Interviewer: The target is Protein GrpE from Candidatus Woykebacteria, with this sequence: MALRVSKNKEKIQGLEHQLKRALADYANLQKRIESERERIVTLGEATVITKLLPVFDTLESLKKLANEESCLNILKGLELSLEQFKKILKEEGVEEIETAGHFDPQVHEAVEIVEGQVDNKIVELVEKGFRIGERILRPARVKVTKKQMEPLHTPN

The starting binder is this minibinder: SRRERRRYAARLRRLLREFERSGRPERNQRIFRKLFDAIMESVAENGDAEVLRVLADAFQRPYDALV

Backbone model:
């Protein structure tokens, strides 16, 4: 009688331990699922923004053309659209990648190398780059300097 | 022309509606709509058919990539 009751009590305690562990594991899994869900939604937002950056580039090109041709009514509309587009990007945490200074291959793309007095200095912005924190949506495309653009010898 | 303006504006509105039916999270749809509305509000008042055509073409690429 006493030994059998003690053995059942040990079984109950073992099952209670397993249940508490399973509940803790479930709670941890729920936390991970919510974190992954937020990450996936944030990634999807970045993807939408990134896919729409060419539309921003198109608006800038249209604005430049309208300004050069003195199409003042169209120009005003394009300026307002660009201002709102930039405002929305800023509200979403999107920042333009800085291009004053030296070339950084992590955030810049060199599309042309020109002769200069120092290596790897950015001299022209070709296409704006954008990021959200450390996430690069697209790199800034730039022209950079190099002291010697071509090798003096081409051994063959 | 005025007919071409309506055609490209209708095409742009169709792209937005199809994106909203894409099943993406509400936050992603909201961003797309905000950016779309920023363009349409200003361009609808002052854009001509050529501007609307260029923008419709520019929006088509992201739409195809997202759906």
């Amino acid at each position: 009688m006493a030994l059998r009751v003690s053995k059942n009590k040990e079984k109950i305690q073992g099952l209670e331990h397993q249940l508490k562990r399973a509940l803790a594991d479930y709670a941890n899994l729920q936390k991970r699922i919510e974190s992954e869900r937020e990450r996936i939604v944030t990634l999807g937002e970045a993807t939408v923004i990134t896919k729409l950056l060419p539309v921003f580039d198109t608006l800038e090109s249209l604005k430049k053309l309208a300004n050069e041709e003195s199409c003042l009514n169209i120009l005003k509309g394009l300026e307002l659209s660009l201002e709102q587009f930039k405002k929305i990007l800023k509200e979403e945490g999107v920042e333009e990648i800085e291009t004053a200074g030296h070339f950084d291959p992590q955030v810049h793309e060199a599309v042309e190398i020109v002769e200069g007095q120092v290596d790897n200095k950015i001299v022209e912005l070709v296409e704006k780059g954008f990021r959200i924190g450390e996430r690069i949506l697209r790199p800034a495309r730039v022209k950079v300097t190099k002291k010697q653009m071509e090798p003096l010898h081409t051994p063959n | 022309s005025r007919r071409e303006r309506r055609r490209y504006a209708a095409r742009l509105r169709r792209l937005l509606r199809e994106f909203e039916r894409s099943g993406r999270p509400e936050r992603n749809q909201r961003i797309f709509r905000k950016l779309f509305d920023a363009i349409m509000e200003s361009v609808a008042e002052n854009g001509d058919a050529e501007v609307l055509r260029v923008l419709a073409d520019a929006f088509q690429r992201p739409y195809d990539a997202l759906v």

Designer: All structures and outcomes here are computational predictions, not assay measurements.

Interviewer: The first variant changes the binder with R27->T and V43->L in helix 2, and F59->V in helix 3. How does it fare?

Designer: It scores about level with the starting design, which stays the best design so far. T27 still touches target V41 but loses arginine's salt bridges to E38 and E45, while binder R30 picks up E45. L43 reaches target G77, L78 and S81, where valine only grazed S81. V59 keeps target V55 but loses L52. Gains and losses may cancel.

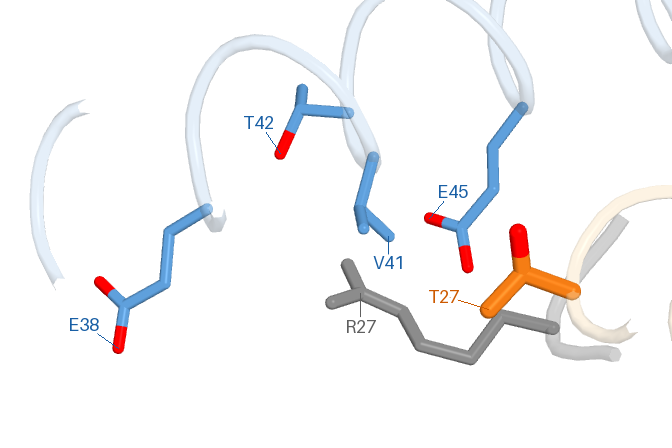
R27->T near target E38, V41 and E45, with the old side chain gray, the new one orange and target residues blue. Here and below, any dashes link polar atoms that lie close in one sampled model; the text follows the consensus of the predictions, so the two can differ.

Interviewer: What about I31->L and F32->E in helix 2, with F59->N in helix 3?

Designer: The modelled interface deteriorates sharply, and the binder has no reliable placement. Its original I31 lies against target E45, I49 and E92, F32 against V48 and L52, and F59 against L52 and V55. Replacing both rings with polar groups probably suits that hydrophobic patch poorly, though no single mutation can be blamed.

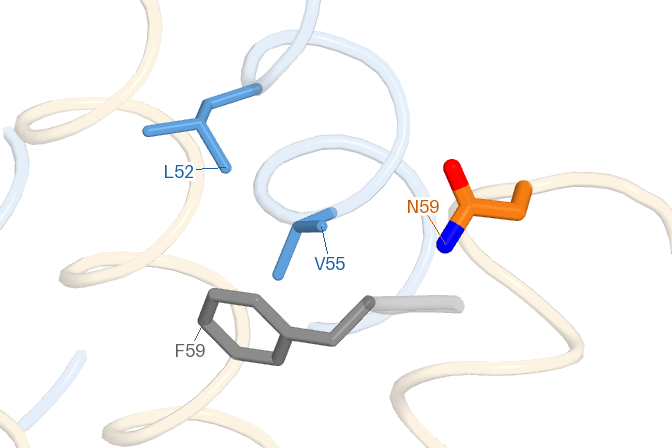
F59->N beside target L52 and V55, with the variant laid onto the earlier pose.

Interviewer: Next come F19->Y in helix 1, I31->A in helix 2 and V54->Y in helix 3.

Designer: Together they are expected to hurt badly, leaving the pose uncertain. Binder F19 only brushes target V48, and V54 meets L62. Alanine at 31 probably gives up the reach to target E45, I49 and E92, but either tyrosine could also contribute.

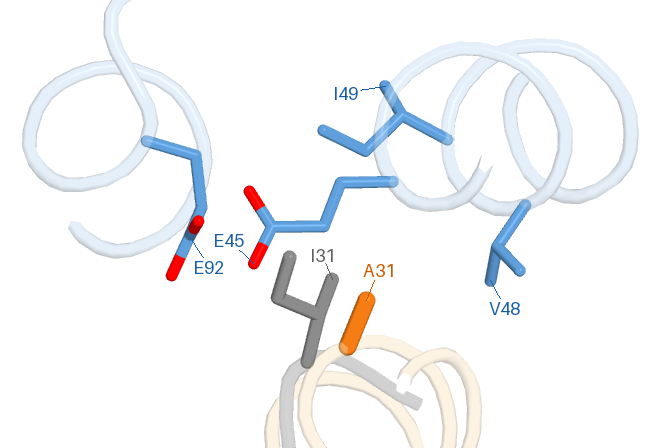
I31->A with target E45, V48, I49 and E92.

Interviewer: And N28->D and A38->Q in helix 2, plus F59->Y?

Designer: That variant scores far below the best design so far, with no dependable pose. Binder N28 sits against target G44 and E45, and A38 touches Q84 while hydrogen-bonding to S81 through backbone. Glutamine may crowd that close approach, and tyrosine brings a hydroxyl toward nonpolar target L52 and V55. Their effects can't be separated.

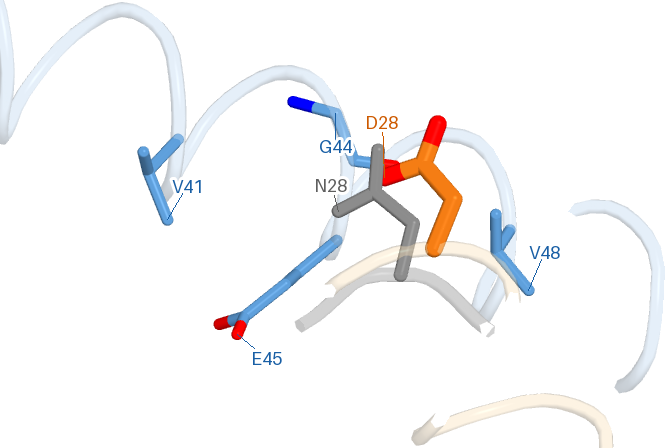
N28->D near target G44, E45 and V48.

Interviewer: Suppose N28->D comes with L35->D in helix 2 and A65->Q in helix 3?

Designer: The combination is predicted to diminish binding greatly, and the docking becomes unreliable. Binder L35 normally nestles among target L52, F85 and I88, while A65 touches K51. Burying aspartate among those hydrophobic residues is a plausible cause, although the other mutations cloud the picture.

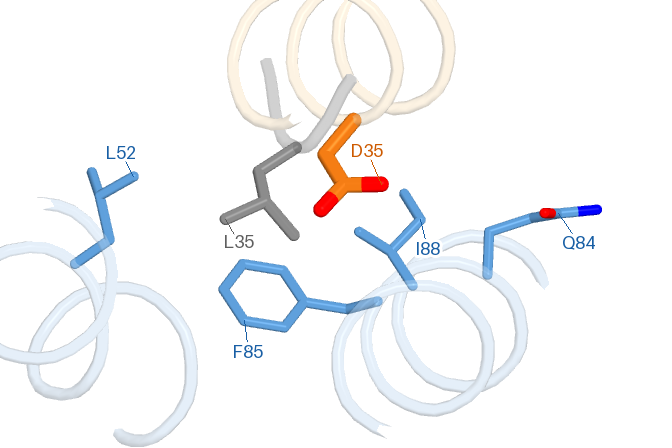
L35->D among target L52, F85 and I88, with the variant placed on the earlier pose.

Interviewer: What does L35->E do alone?

Designer: It is far inferior by the score, and is enough to leave the binder without a convincing pose. Target L52, F85 and I88 offer a carboxylate nothing to replace the water it would shed, so I infer that this position needs a nonpolar side chain.

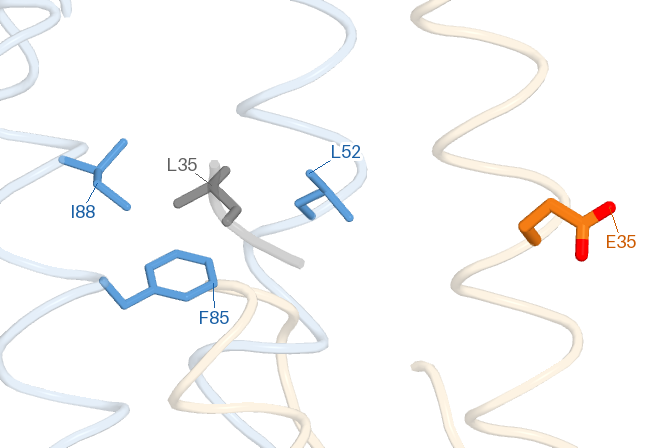
L35->E overlaid on the earlier pose, beside target L52, F85 and I88.

Interviewer: How about I39->R in helix 2, with L55->V and F59->L in helix 3?

Designer: The modelled interface deteriorates severely, with no trustworthy arrangement. Binder I39 ordinarily contacts target L59 and F85, L55 contacts L59 and L62, and F59 covers L52 and V55. Arginine would push a charge into this oily surface while the other positions shrink. I suspect the charge, but it isn't isolated.

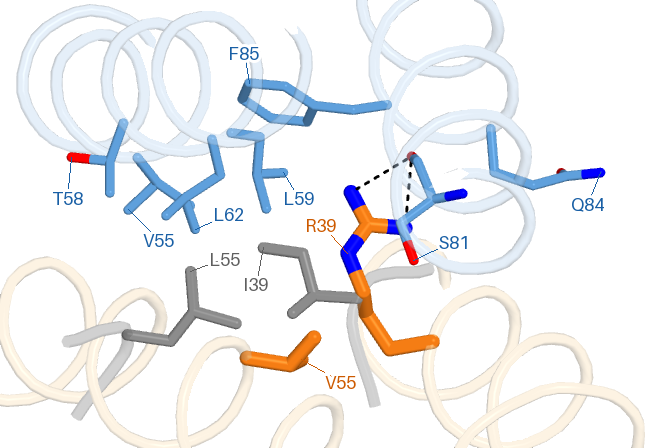
I39->R and L55->V near target V55, L59, L62 and F85.

Interviewer: What happens with just S42->L, in helix 2?

Designer: It is expected to hurt a great deal. Serine fits against target G77 and S81, whereas leucine hardly meets either, and binder N28 loses target E45. Glycine lets a neighboring helix come very close, so a bulky residue here may hold the surfaces apart.

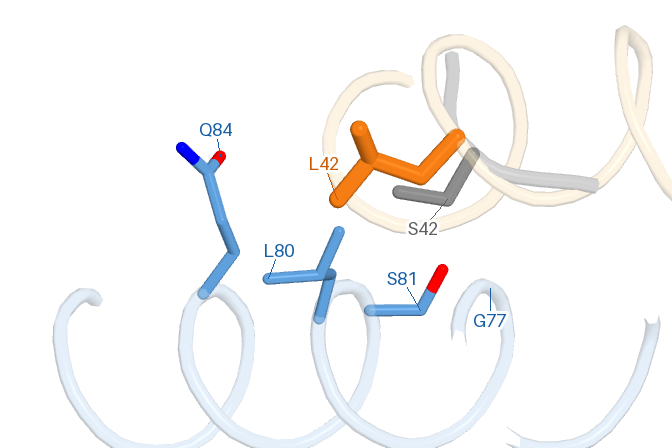
S42->L facing target G77, L80 and S81.

Interviewer: And N28->E by itself?

Designer: The modelled interface improves, making this the best design so far. Asparagine touched target G44 and E45; glutamate touches G44 and V48. Its longer chain may supply useful contact with the valine. Binder R27 loses its salt bridge to target E38 and S42 loses contact with S81, yet the balance is favorable.

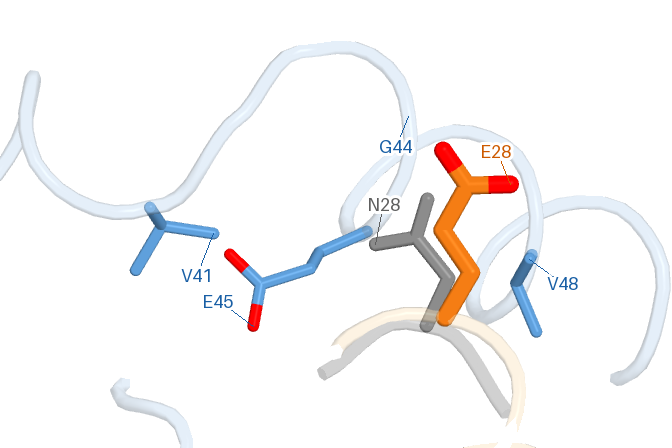
N28->E beside target G44, E45 and V48.

Interviewer: From that design, what does E28->K do?

Designer: It is predicted to diminish binding drastically, and no pose is credible. Lysine is also long, so reaching target G44 and V48 can't be the whole story. Charge may matter, but the contacts don't explain this, especially with acidic target E45 nearby.

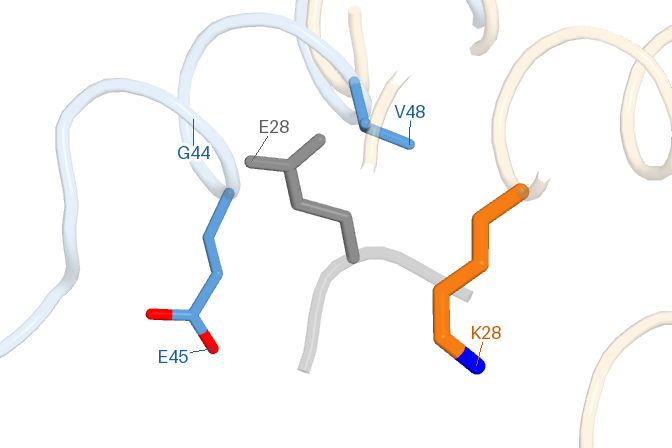
E28->K near target G44, E45 and V48, with the variant superimposed on the earlier pose.

Interviewer: Over in helix 3, what about V54->Q?

Designer: The score is essentially unchanged, so we keep valine. Glutamine touches target L62 just as valine does, and binder V51 now meets L62 too. The position may be exposed enough to accept a polar tip.

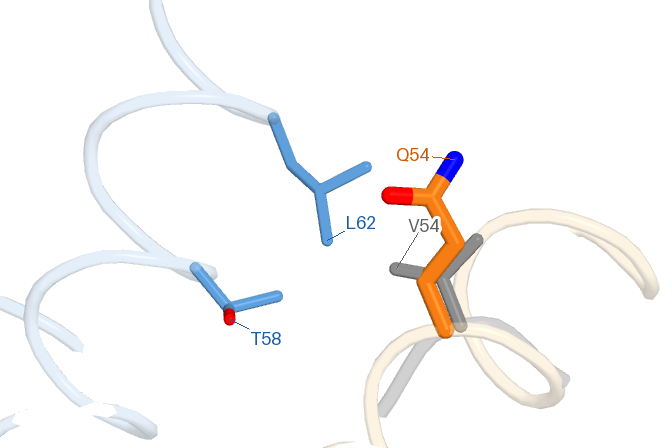
V54->Q next to target T58 and L62.

Interviewer: Now take R27->K, F32->L and A38->I, all in helix 2.

Designer: This variant scores far below the best design so far, and its placement is doubtful. Lysine could in principle preserve the salt bridge from binder 27 to target E45. Leucine may cover target V48 and L52 less fully than phenylalanine, and branched isoleucine may crowd S81 and Q84. Any of them could contribute.

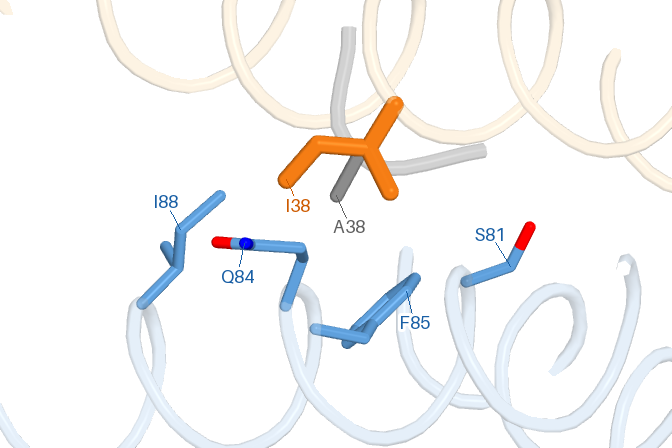
A38->I with target S81, Q84, F85 and I88.

Interviewer: What about L66->V, at the end of helix 3?

Designer: It is inferior by the score. Leucine reaches target V48 and K51, but valine makes no lasting contact, and binder A65 lets go of K51 as well. The longer side chain seems to hold this end of the helix against the target.

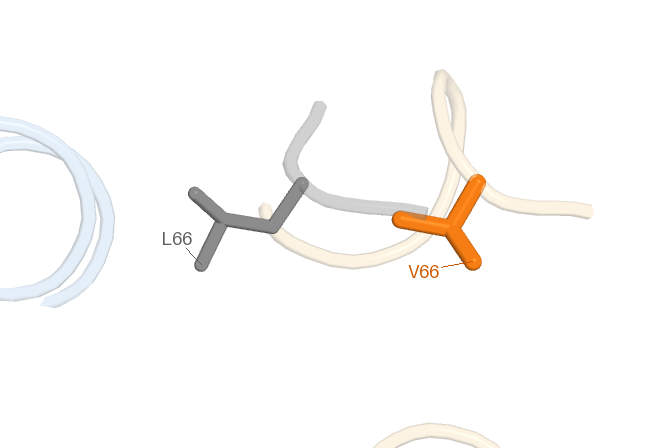
L66->V with the old binder laid onto the new pose, and no target residue close enough to be drawn.

Interviewer: And K34->R in helix 2?

Designer: It is expected to make little difference, so lysine stays. Both residues rest on target I88 and form a salt bridge with E92. Arginine also pairs with E91, but exposed salt bridges often add little because water competes for the charges.

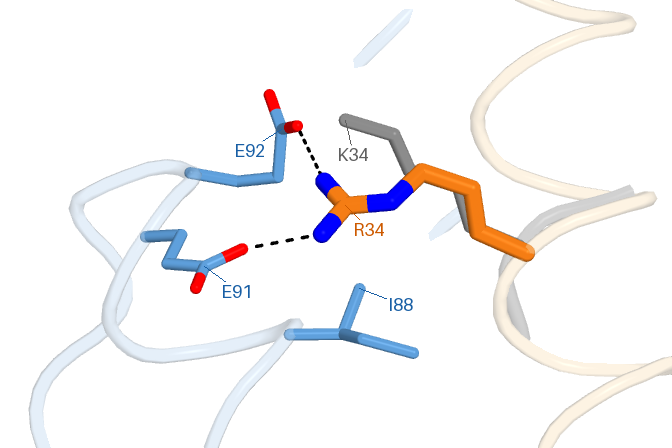
K34->R near target I88, E91 and E92.

Interviewer: What comes of combining E28->D, V43->R and L66->A?

Designer: The modelled interface deteriorates markedly, and the pose can't be trusted. Aspartate shortens the side chain touching target G44 and V48, and arginine puts a charge where valine skims target L78 and S81. Alanine probably loses target V48 and K51, as valine at 66 does. The individual costs are unknown.

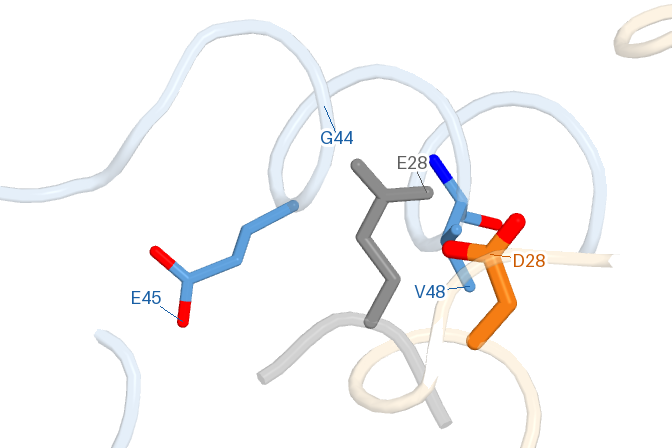
E28->D by target G44, E45 and V48, with the variant set onto the earlier pose.

Interviewer: How do E28->Q, A38->R and S42->T fare together?

Designer: They are predicted to diminish binding steeply, with no clear docking position. Glutamine removes the charge beside target G44 and V48. The other mutations enlarge small residues facing target S81 and Q84, and G77, respectively. Crowding is plausible but unproven.

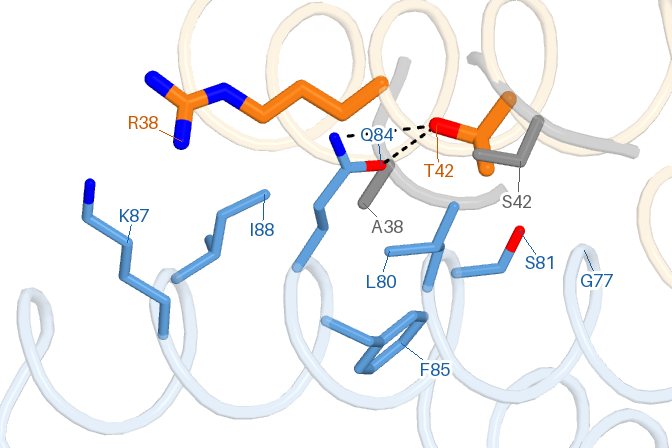
S42->T and A38->R along target G77, L80, S81 and Q84.

Interviewer: What does S42->L do now that the binder carries E28?

Designer: It scores below the best design so far. Leucine touches target G77, as serine does, and gains no new partner. The contacts don't explain the drop, though both leucine variants fit the idea that room here is limited.

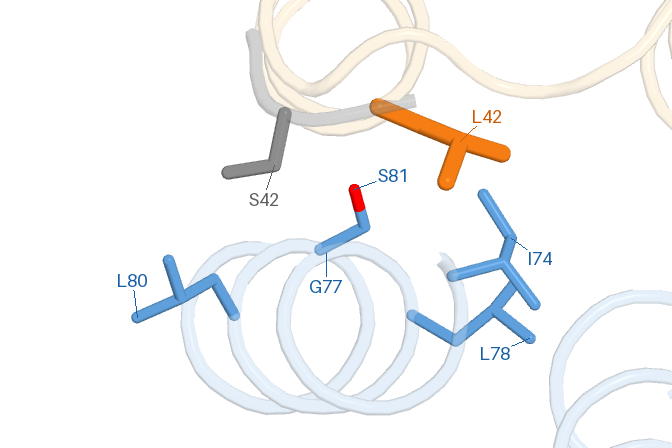
S42->L among target G77, L78, L80 and S81.

Interviewer: What about L35->I, I39->V and V43->L, along helix 2?

Designer: That set is predicted to boost binding and becomes the best design so far. I35 retains target L52, F85 and I88. V39 gives up target V55 but keeps L59, F85 and a backbone hydrogen bond with S81. L43 settles against target G77 and L78, where valine made only glancing contact with L78 and S81. Binder K34 gains a salt bridge to target E91, while A38 loses its hydrogen bond. Better hydrophobic fit is a reasonable inference, but V43->L also appears in the first variant, which scores level, so it can't take sole credit.

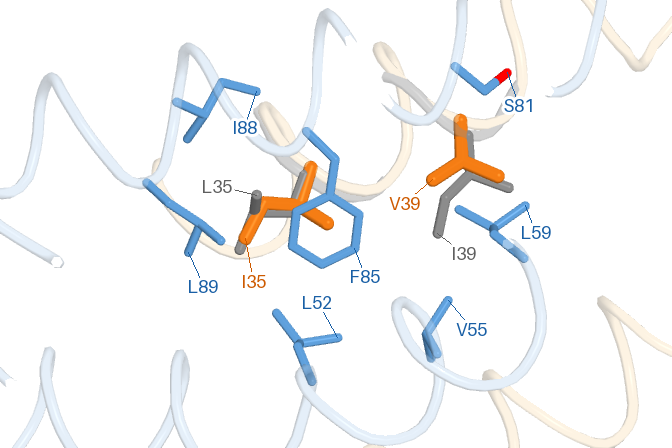
L35->I and I39->V against target L52, L59, F85 and I88.

Interviewer: Which design is best overall?

Designer: That one, carrying N28->E, L35->I, I39->V and V43->L. It scores far above the start, with a confidently predicted interface. Its sequence is: SRRERRRYAARLRRLLREFERSGRPEREQRIFRKIFDAVMESLAENGDAEVLRVLADAFQRPYDALV

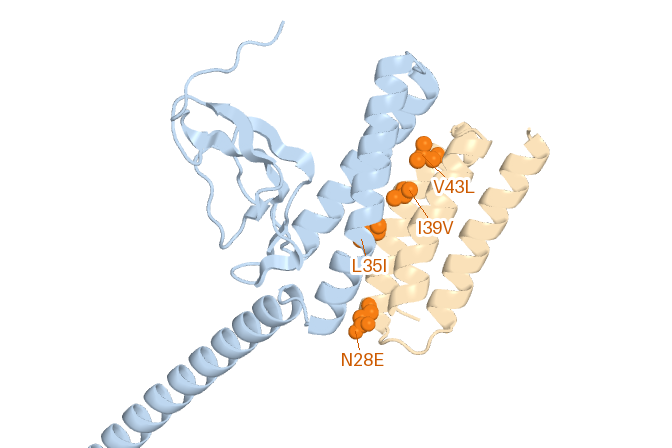
The final complex, with the target pale blue, the binder pale orange and side chains that differ from the start as orange spheres.

Interviewer: So what does this target want from a binder?

Designer: The predictions favor a nonpolar face built from helices 2 and 3. Binder I31, F32, I35, V39, L43, L55 and F59 cover the target's hydrophobic surface, including V48, I49, L52, V55, L59, L78, F85 and I88. Position 66 favors leucine's reach to target V48 and K51. Position 42 favors small serine opposite target G77, and 38 probably needs to stay small too, though that evidence comes only from combinations.

Around the edges, glutamate is the preferred residue among those tried at binder 28, either lysine or arginine at 34 pairs with target E92, and 54 tolerates glutamine. The predictions argue against an acid at 35, lysine at 28, leucine at 42 and shortening 66, and more tentatively against charge elsewhere on the nonpolar face.